The target is a four-helix bundle protein from Flavobacteriaceae.

Target sequence: MPQIQRSAISIPANIAEGCAKYSQKDFVRFLQISLGSAYELESHIILCEDLNFISSDSAEPIIKNIQKLQQGIASLIKYNRTNH

Starting nanobody, numbered sequentially: QVQLQESGGGLVQAGGSLRLSCAASGRRFGSYDAGWFRQAPGKEREFVAAIDRTGGSTNYADSVKGRFTISRDNAKNTVYLQMNSLKPEDTAVYYCAAHLVIRGRPRLSYWGQGTQVTVSS

Folding the sequences together gives this model.
């Protein structure tokens, strides 16, 4: 019964591999959407600054924090594409 | 507020090459999409090339594809246009532009003064 035993062992391994690949793909896509949202937020803050709804002194720390978030998300995307 | 200044224009023979530079000053240039446009005498200003804020996406007019390359260096606040295999039809004033884009639409746009490119036969 070695062939049946090998088939029974391989089914759970194939399911786990598929779930890992599917979950990893979904995670990268979530990160890409999140990065796009962070770029849109930065653009809205810059627009508000130019329209004088917020001062440059107020906008600067907000924009710097958004840019750190963008850099962090971009690094996670790169990591998950090359080292998963 | 972004100020843009083009350089690198001049006279060149057909088949030659030029590299245009667009130096940005002021705040937050790295958050803008950028592009090059041109205007020949008696013609409307036309699109040449665009590059997104990250440098990851570029777009070109059909008339320049394969000959022109747009690039940017956000650490230097500069956008470039490498122009190869130049033709007399490329003769124009070249303008750099910066666009703050939200949901695919430019909400703020800034323009340079332009640099003349003349391609002789």
């Amino acid at each position: 019964m070695p062939q049946i035993q090998r088939s029974a062992i391989s089914i759970p391994a194939n399911i786990a591999e598929g779930c890992a690949k599917y979950s990893q793909k979904d995670f990268v896509r979530f990160l890409q959407i999140s990065l796009g949202s962070a770029y849109e937020l930065e653009s809205h803050i810059i627009l508000c600054e130019d329209l004088n709804f917020i001062s440059s002194d107020s906008a600067e720390p907000i924009i710097k924090n958004i840019q750190k978030l963008q850099q962090g998300i971009a690094s996670l995307i790169k990591y998950n594409r090359t080292n998963h | 507020q972004v100020q843009l200044q083009e350089s690198g224009g001049g006279l060149v023979q057909a088949g030659g090459s030029l590299r245009l530079s667009c130096a940005a000053s002021g705040r937050r240039f790295g958050s803008y999409d950028a592009g090059w446009f041109r205007q020949a005498p008696g013609k409307e200003r036309e699109f040449v090339a665009a590059i997104d804020r990250t440098g990851g996406s570029t777009n070109y007019a059909d008339s320049v594809k394969g000959r022109f390359t747009i690039s940017r260096d956000n650490a230097k606040n500069t956008v470039y246009l490498q122009m190869n295999s130049l033709k007399p039809e490329d003769t124009a004033v070249y303008y750099c532009a910066a666009h703050l884009v939200i949901r695919g639409r430019p909400r703020l746009s800034y323009w340079g003064q332009g640099t003349q490119v003349t391609v002789s036969s």

All structures and outcomes here are model predictions, and experiments might show otherwise.

## Y32A/L100P

In the binder, CDR1's Y32 grazes target I46, while CDR3's L100 rests against target S43, I46 and L47. The changes are predicted to destabilize the complex greatly. No reliable pose emerges, possibly because proline constrains CDR3 and covers less of that largely hydrophobic patch.

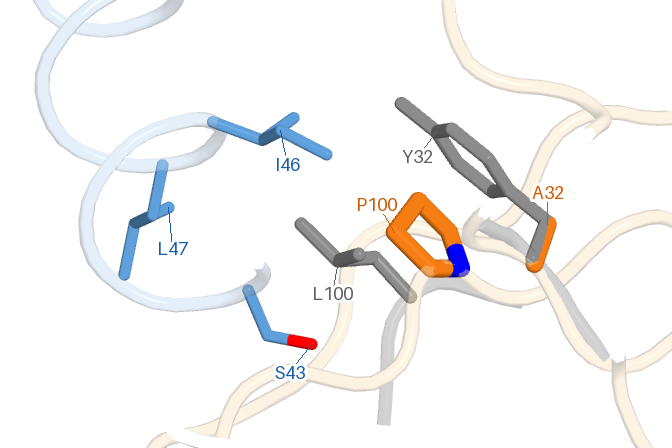
Y32A/L100P overlaid on the earlier pose near S43, I46 and L47, with old side chains gray, new ones orange and target residues blue. Dashes in these pictures mark polar contacts in a single prediction; a bond that most other predictions lack is treated as absent in the text.

## L100V/I102R

Binder L100 and its CDR3 neighbor I102 together cover target E40, S43, H44, I46 and L47. The computed effect on binding is strongly negative. The binder cannot be placed with confidence; valine may be too short, or arginine unsuited to a close-fitting site despite the nearby glutamate.

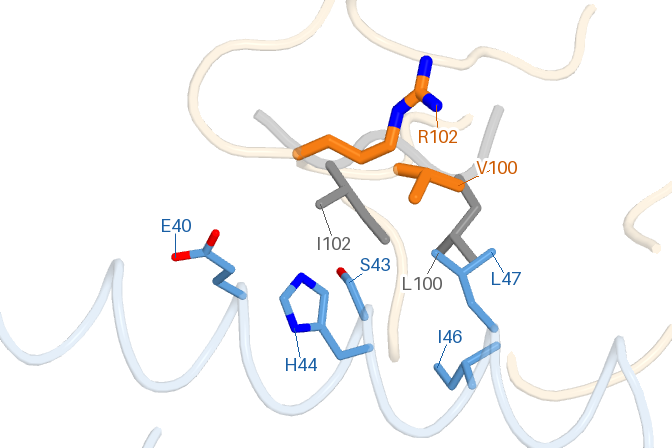
L100V/I102R beside target E40, S43, H44, I46 and L47.

## R27T/R28I

Both CDR1 arginines form salt bridges with target E49 and E60, and R28 also lies against target I46 and I63. Set against the current lead, the variant's predicted binding is far inferior. Its pose is uncertain, plausibly because neither new residue can pair with the glutamates.

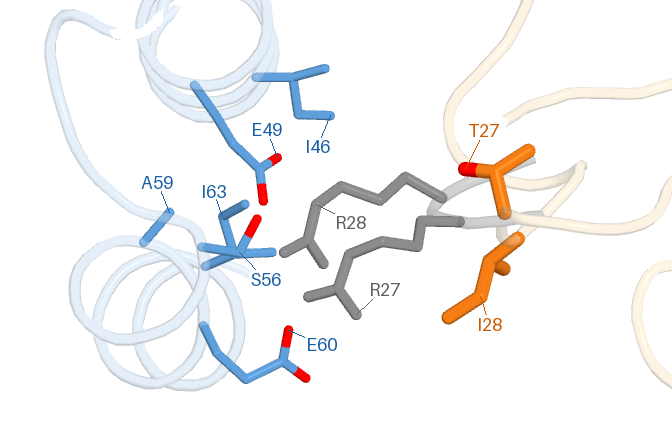
R27T/R28I overlaid on the earlier pose near target I46, E49, E60 and I63.

## Y32L/L108F

Binder Y32 brushes target I46, and CDR3's L108 sits against target L47 and D50. The predicted binding outlook is negative. F108 meets the same residues while L32 makes no lasting contact, so the larger ring seems to add little to offset losing the tyrosine.

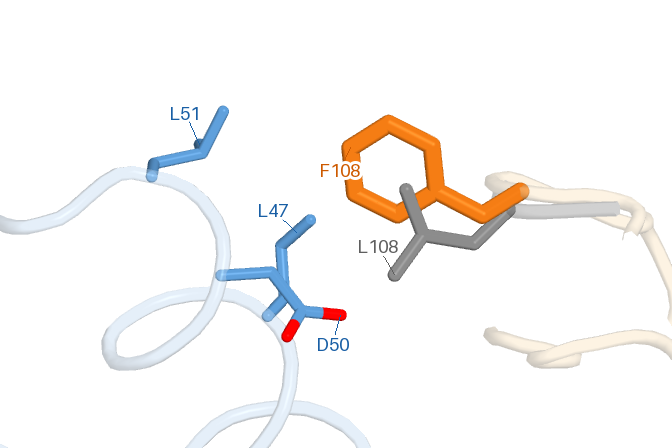
L108F beside target L47, D50 and L51.

## R28K/R53L

Binder R28 bridges to target E49 and E60. In CDR2, R53 leans on target Y39, pairs with E42 and hydrogen-bonds to S43. With these changes, the modelled complex is weaker. K28 moves to target Q67, and L53 retains only Y39. Binder R27 gains a salt bridge to target D50, apparently too little compensation for the lost polar contacts.

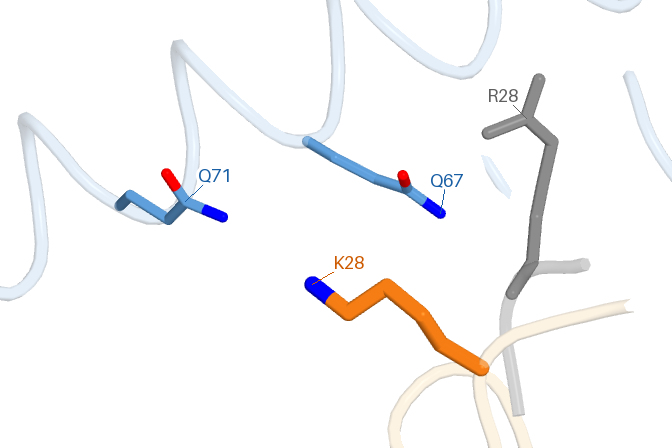
R28K near target Q67 and Q71, with the old binder overlaid on the new pose.

## G30S/T54L/G56V

CDR2's T54 touches target Y39, while binder G30 and G56 have no regular partners. The changes produce tighter predicted binding, and this variant becomes the current lead.

L54 reaches target Y39, Q70 and Q71, V56 covers L35 and A74, and S30 skims Q67. Binder S31 and D52 gain hydrogen bonds to target Q67 and Y39, respectively. Extra nonpolar coverage by CDR2 probably helps, though no change is tested alone.

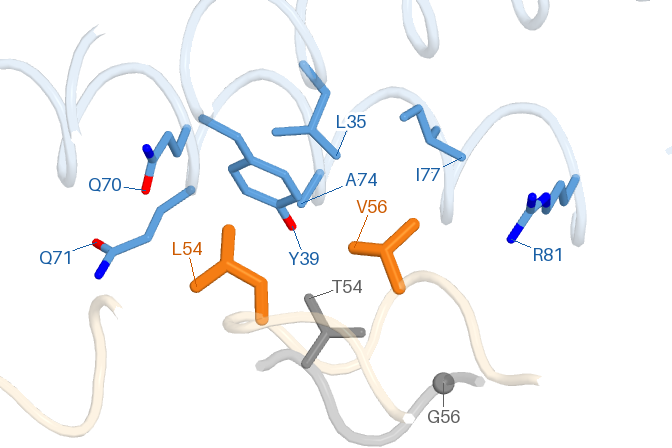
T54L/G56V beside target L35, Y39, Q70, Q71 and A74.

## S31P/R103I

Binder S31 hydrogen-bonds to target E42 and Q67, and CDR3's R103 just reaches target E40. The changes are expected to destabilize the complex severely. P31 meets target E42 and I46, and I103's backbone bonds to E40, but the pose shifts and binder R28 loses both salt bridges. Removing serine's hydroxyl and stiffening the loop may unseat CDR1.

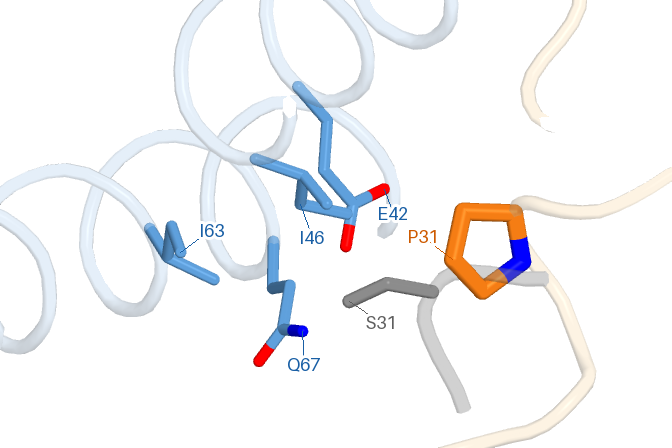
S31P near target E42, I46, I63 and Q67.

## R28Y/H99G/R107P

Binder R28 spans target I46, I63, E49 and E60; H99 and R107 in CDR3 make no persistent contact. The predicted effect on binding is negative. Y28 keeps both isoleucines and hydrogen-bonds to E49, but cannot form salt bridges. G99 and P107 stay off the target, though they could alter the loop's shape.

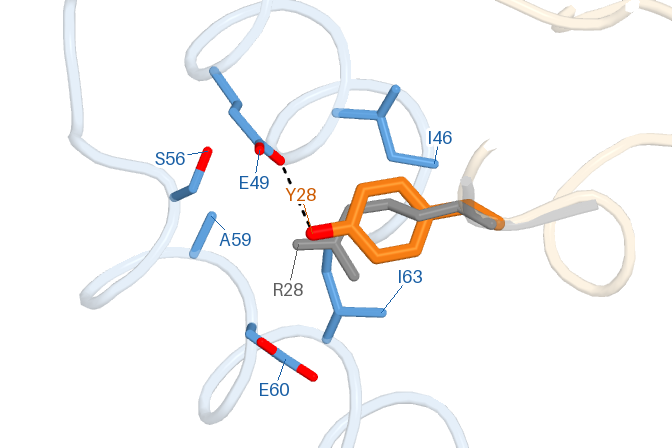
R28Y among target I46, E49, E60 and I63.

## S31K/L100I

Binder S31 bonds to target E42 and Q67, while L100 covers target S43, I46 and L47. Compared with the current lead, modelled binding is inferior. K31 forms a salt bridge with E42 but gives up Q67, and I100 adds target D50. Meanwhile binder D52 loses target Y39 and L54 loses Q70, suggesting that the new contacts come at CDR2's expense.

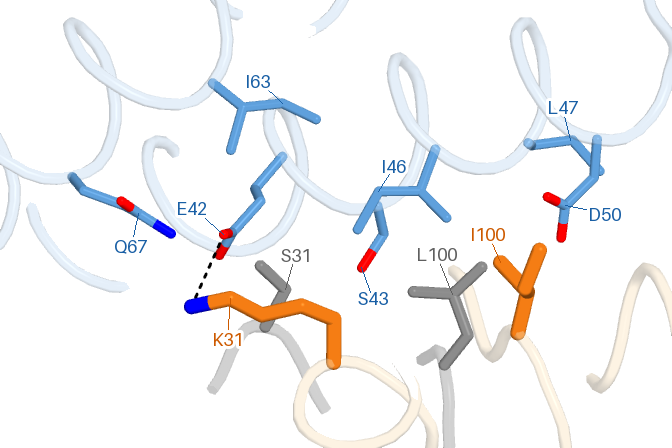
S31K/L100I near target E42, S43, I46, L47 and D50.

## R28Y/R103G/L108R

Binder R28 pairs with target E49 and E60, while R103 and L108 lightly touch target E40 and D50, respectively. The computed outlook for binding is negative. R108 makes a salt bridge with D50, and G103's backbone bonds to E40. These gains seem outweighed by Y28's missing salt bridges and the loss of hydrogen bonds from binder S31 to target Q67 and binder D52 to target Y39.

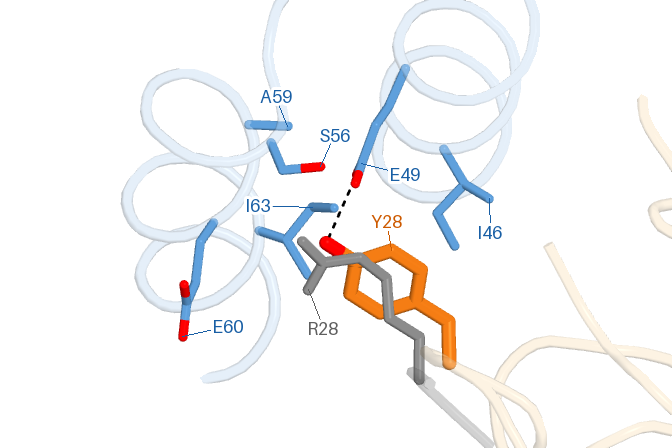
R28Y beside target I46, E49, E60 and I63.

## R28Y/L108R

Binder R28's salt bridges and L108's light contact with target D50 are again involved, this time with R103 retained. The predicted complex is weaker. R108 only skims target L47, D50 and L51, and the same S31 and D52 bonds disappear. All three variants containing R28Y fall behind, which points to the lost arginine as a likely cause.

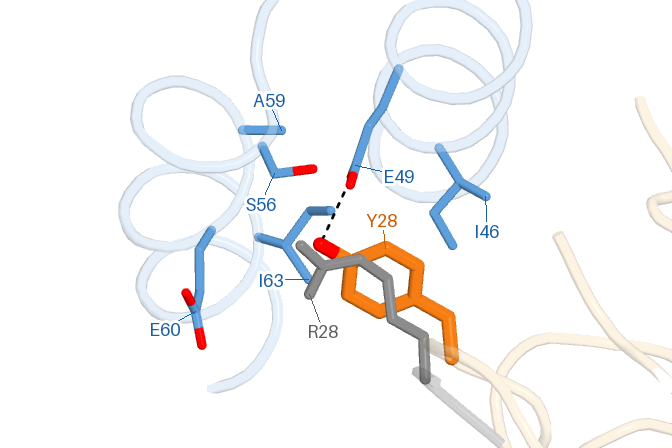
R28Y with target I46, E49, E60 and I63.

## R105E/L108R

CDR3's R105 has no stable target partner, and L108 grazes target D50. The pair produces tighter computed binding and becomes the current lead, retaining G30S/T54L/G56V.

E105 remains off the target, and R108 loosely meets target L47, D50 and L51. Arginine near an aspartate is chemically reasonable, but these sparse contacts do not explain the gain or show which change matters.

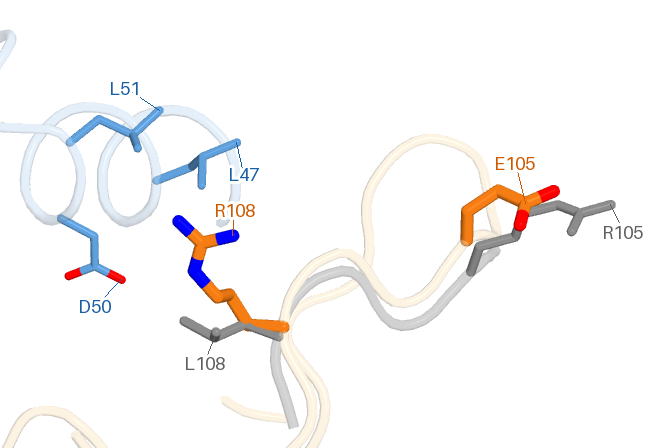
R105E/L108R, with target L47, D50 and L51.

## R28H/D52Y

Binder R28 bridges to target E49 and E60, and CDR2's D52 touches and hydrogen-bonds to target Y39. The changes are predicted to destabilize the complex sharply. H28 keeps target I46 and I63 and hydrogen-bonds to E49, but the salt bridges are gone, and Y52 loses Y39. Both loops probably suffer, since binder S31 and L54 also shed contacts.

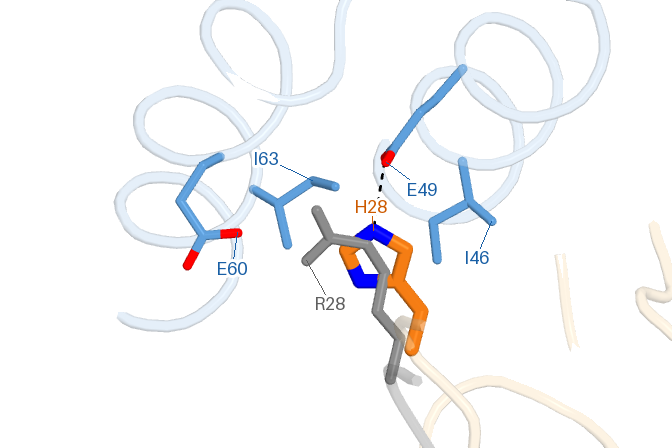
R28H among target I46, E49, E60 and I63.

## S31K/R103Y

Binder S31 hydrogen-bonds to target E42 and Q67, and R103's backbone bonds to target E40. The modelled effect on binding is strongly negative. No dependable pose is found. Lysine may crowd a site suited to serine, although the tyrosine could also contribute.

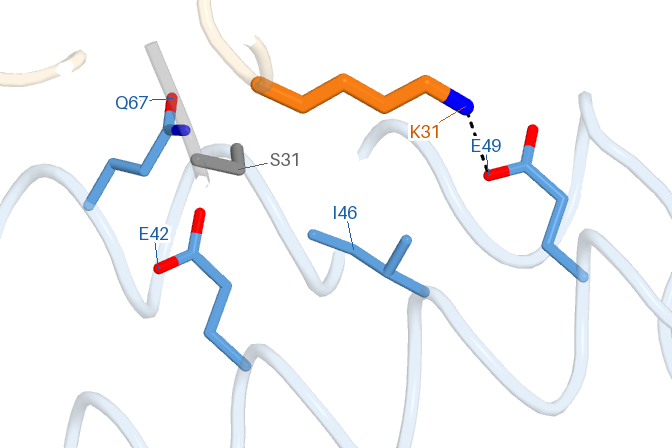
S31K near target E42, I46, E49 and Q67.

## R28S/Y32H

Binder R28 covers target I46 and I63 and pairs with E49 and E60, while Y32 brushes target I46 and D50. Against the current lead, predicted binding is far inferior. Neither new residue holds a contact, and binder S31 and D52 lose hydrogen bonds. Serine has neither arginine's reach nor its charge, which likely loosens CDR1.

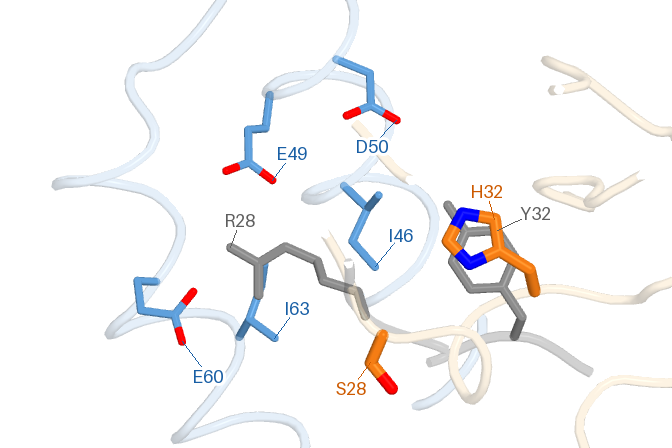
R28S/Y32H near target I46, E49, D50, E60 and I63.

## R27Y/R53Q/I102E

Binder R27 pairs with target E49, R53 engages target Y39, E42 and S43, and I102 lies against target E40, S43 and H44. The expected binding outlook is very poor. The pose cannot be resolved, plausibly because two positive charges leave an acidic surface while a negative one arrives near E40.

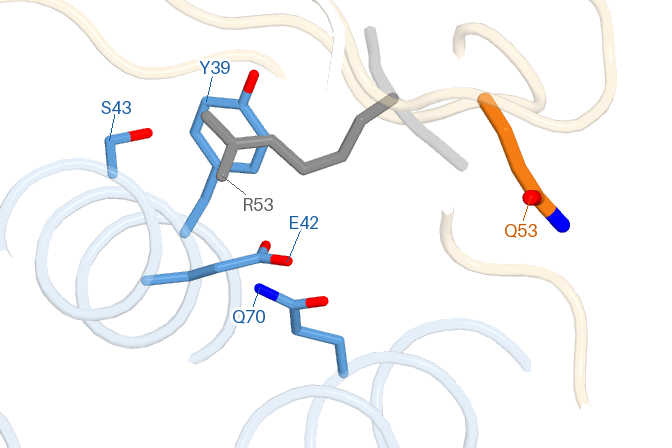
R53Q near target Y39, E42, S43 and Q70.

## R28K/R53M

Binder R28 holds target E49 and E60, while R53 bonds to target E42, S43 and the Y39 backbone. With these changes, the computed complex is much weaker. The pose shifts, K28 only skims target Q67 and Q71, and M53 merely rests against Y39. Lysine again misses the glutamates, suggesting that arginine's reach and geometry matter alongside its charge.

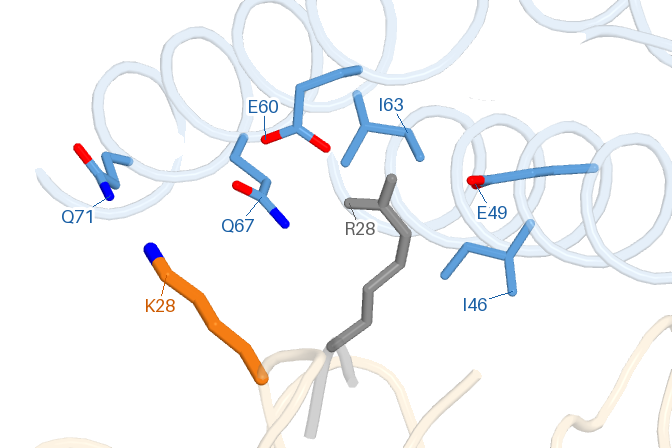
R28K with target E49, E60, Q67 and Q71.

## What the predictions favor

The best design carries G30S/T54L/G56V/R105E/L108R. Its predicted binding is far better than the starting nanobody's, with moderate confidence in the interface.

Final sequence: QVQLQESGGGLVQAGGSLRLSCAASGRRFSSYDAGWFRQAPGKEREFVAAIDRLGVSTNYADSVKGRFTISRDNAKNTVYLQMNSLKPEDTAVYYCAAHLVIRGEPRRSYWGQGTQVTVSS

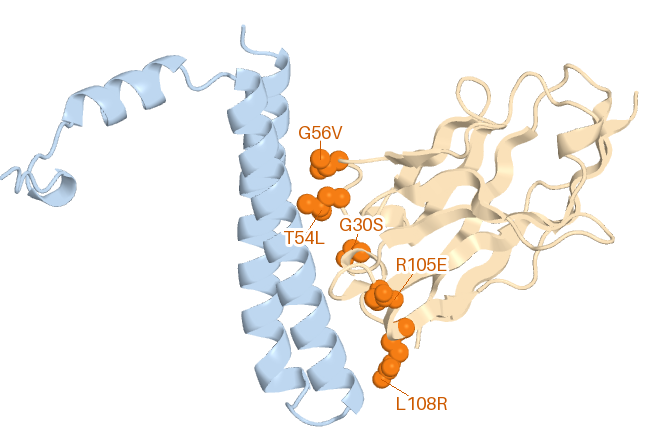
The final complex, with the target pale blue, the binder pale orange and side chains that differ from the start as orange spheres.

The predictions favor arginines facing this helical target's glutamates: binder R27 at E49, R28 at E49 and E60, and R53 at E42. R28 also covers target I46 and I63, and R53 bonds to target Y39 and S43. Small polar side chains suit binder positions 31 and 52, where serine bonds to target E42 and Q67 and aspartate to target Y39.

Aliphatic side chains are favored for the remaining surface: binder L54 at target Y39, Q70 and Q71; V56 at L35, A74 and I77; L100 at S43, I46 and L47; and I102 at E40, S43 and H44. The backbones of binder V101 and R103 add hydrogen bonds to target S43 and E40, respectively.

Because changes always come in groups, individual preferences are inferred. The predictions argue against replacing binder R28 or R53, even with lysine at 28, and against proline at 31 or 100, lysine at 31 and charge at 102. A new salt bridge seems to offer little when existing contacts are lost with it.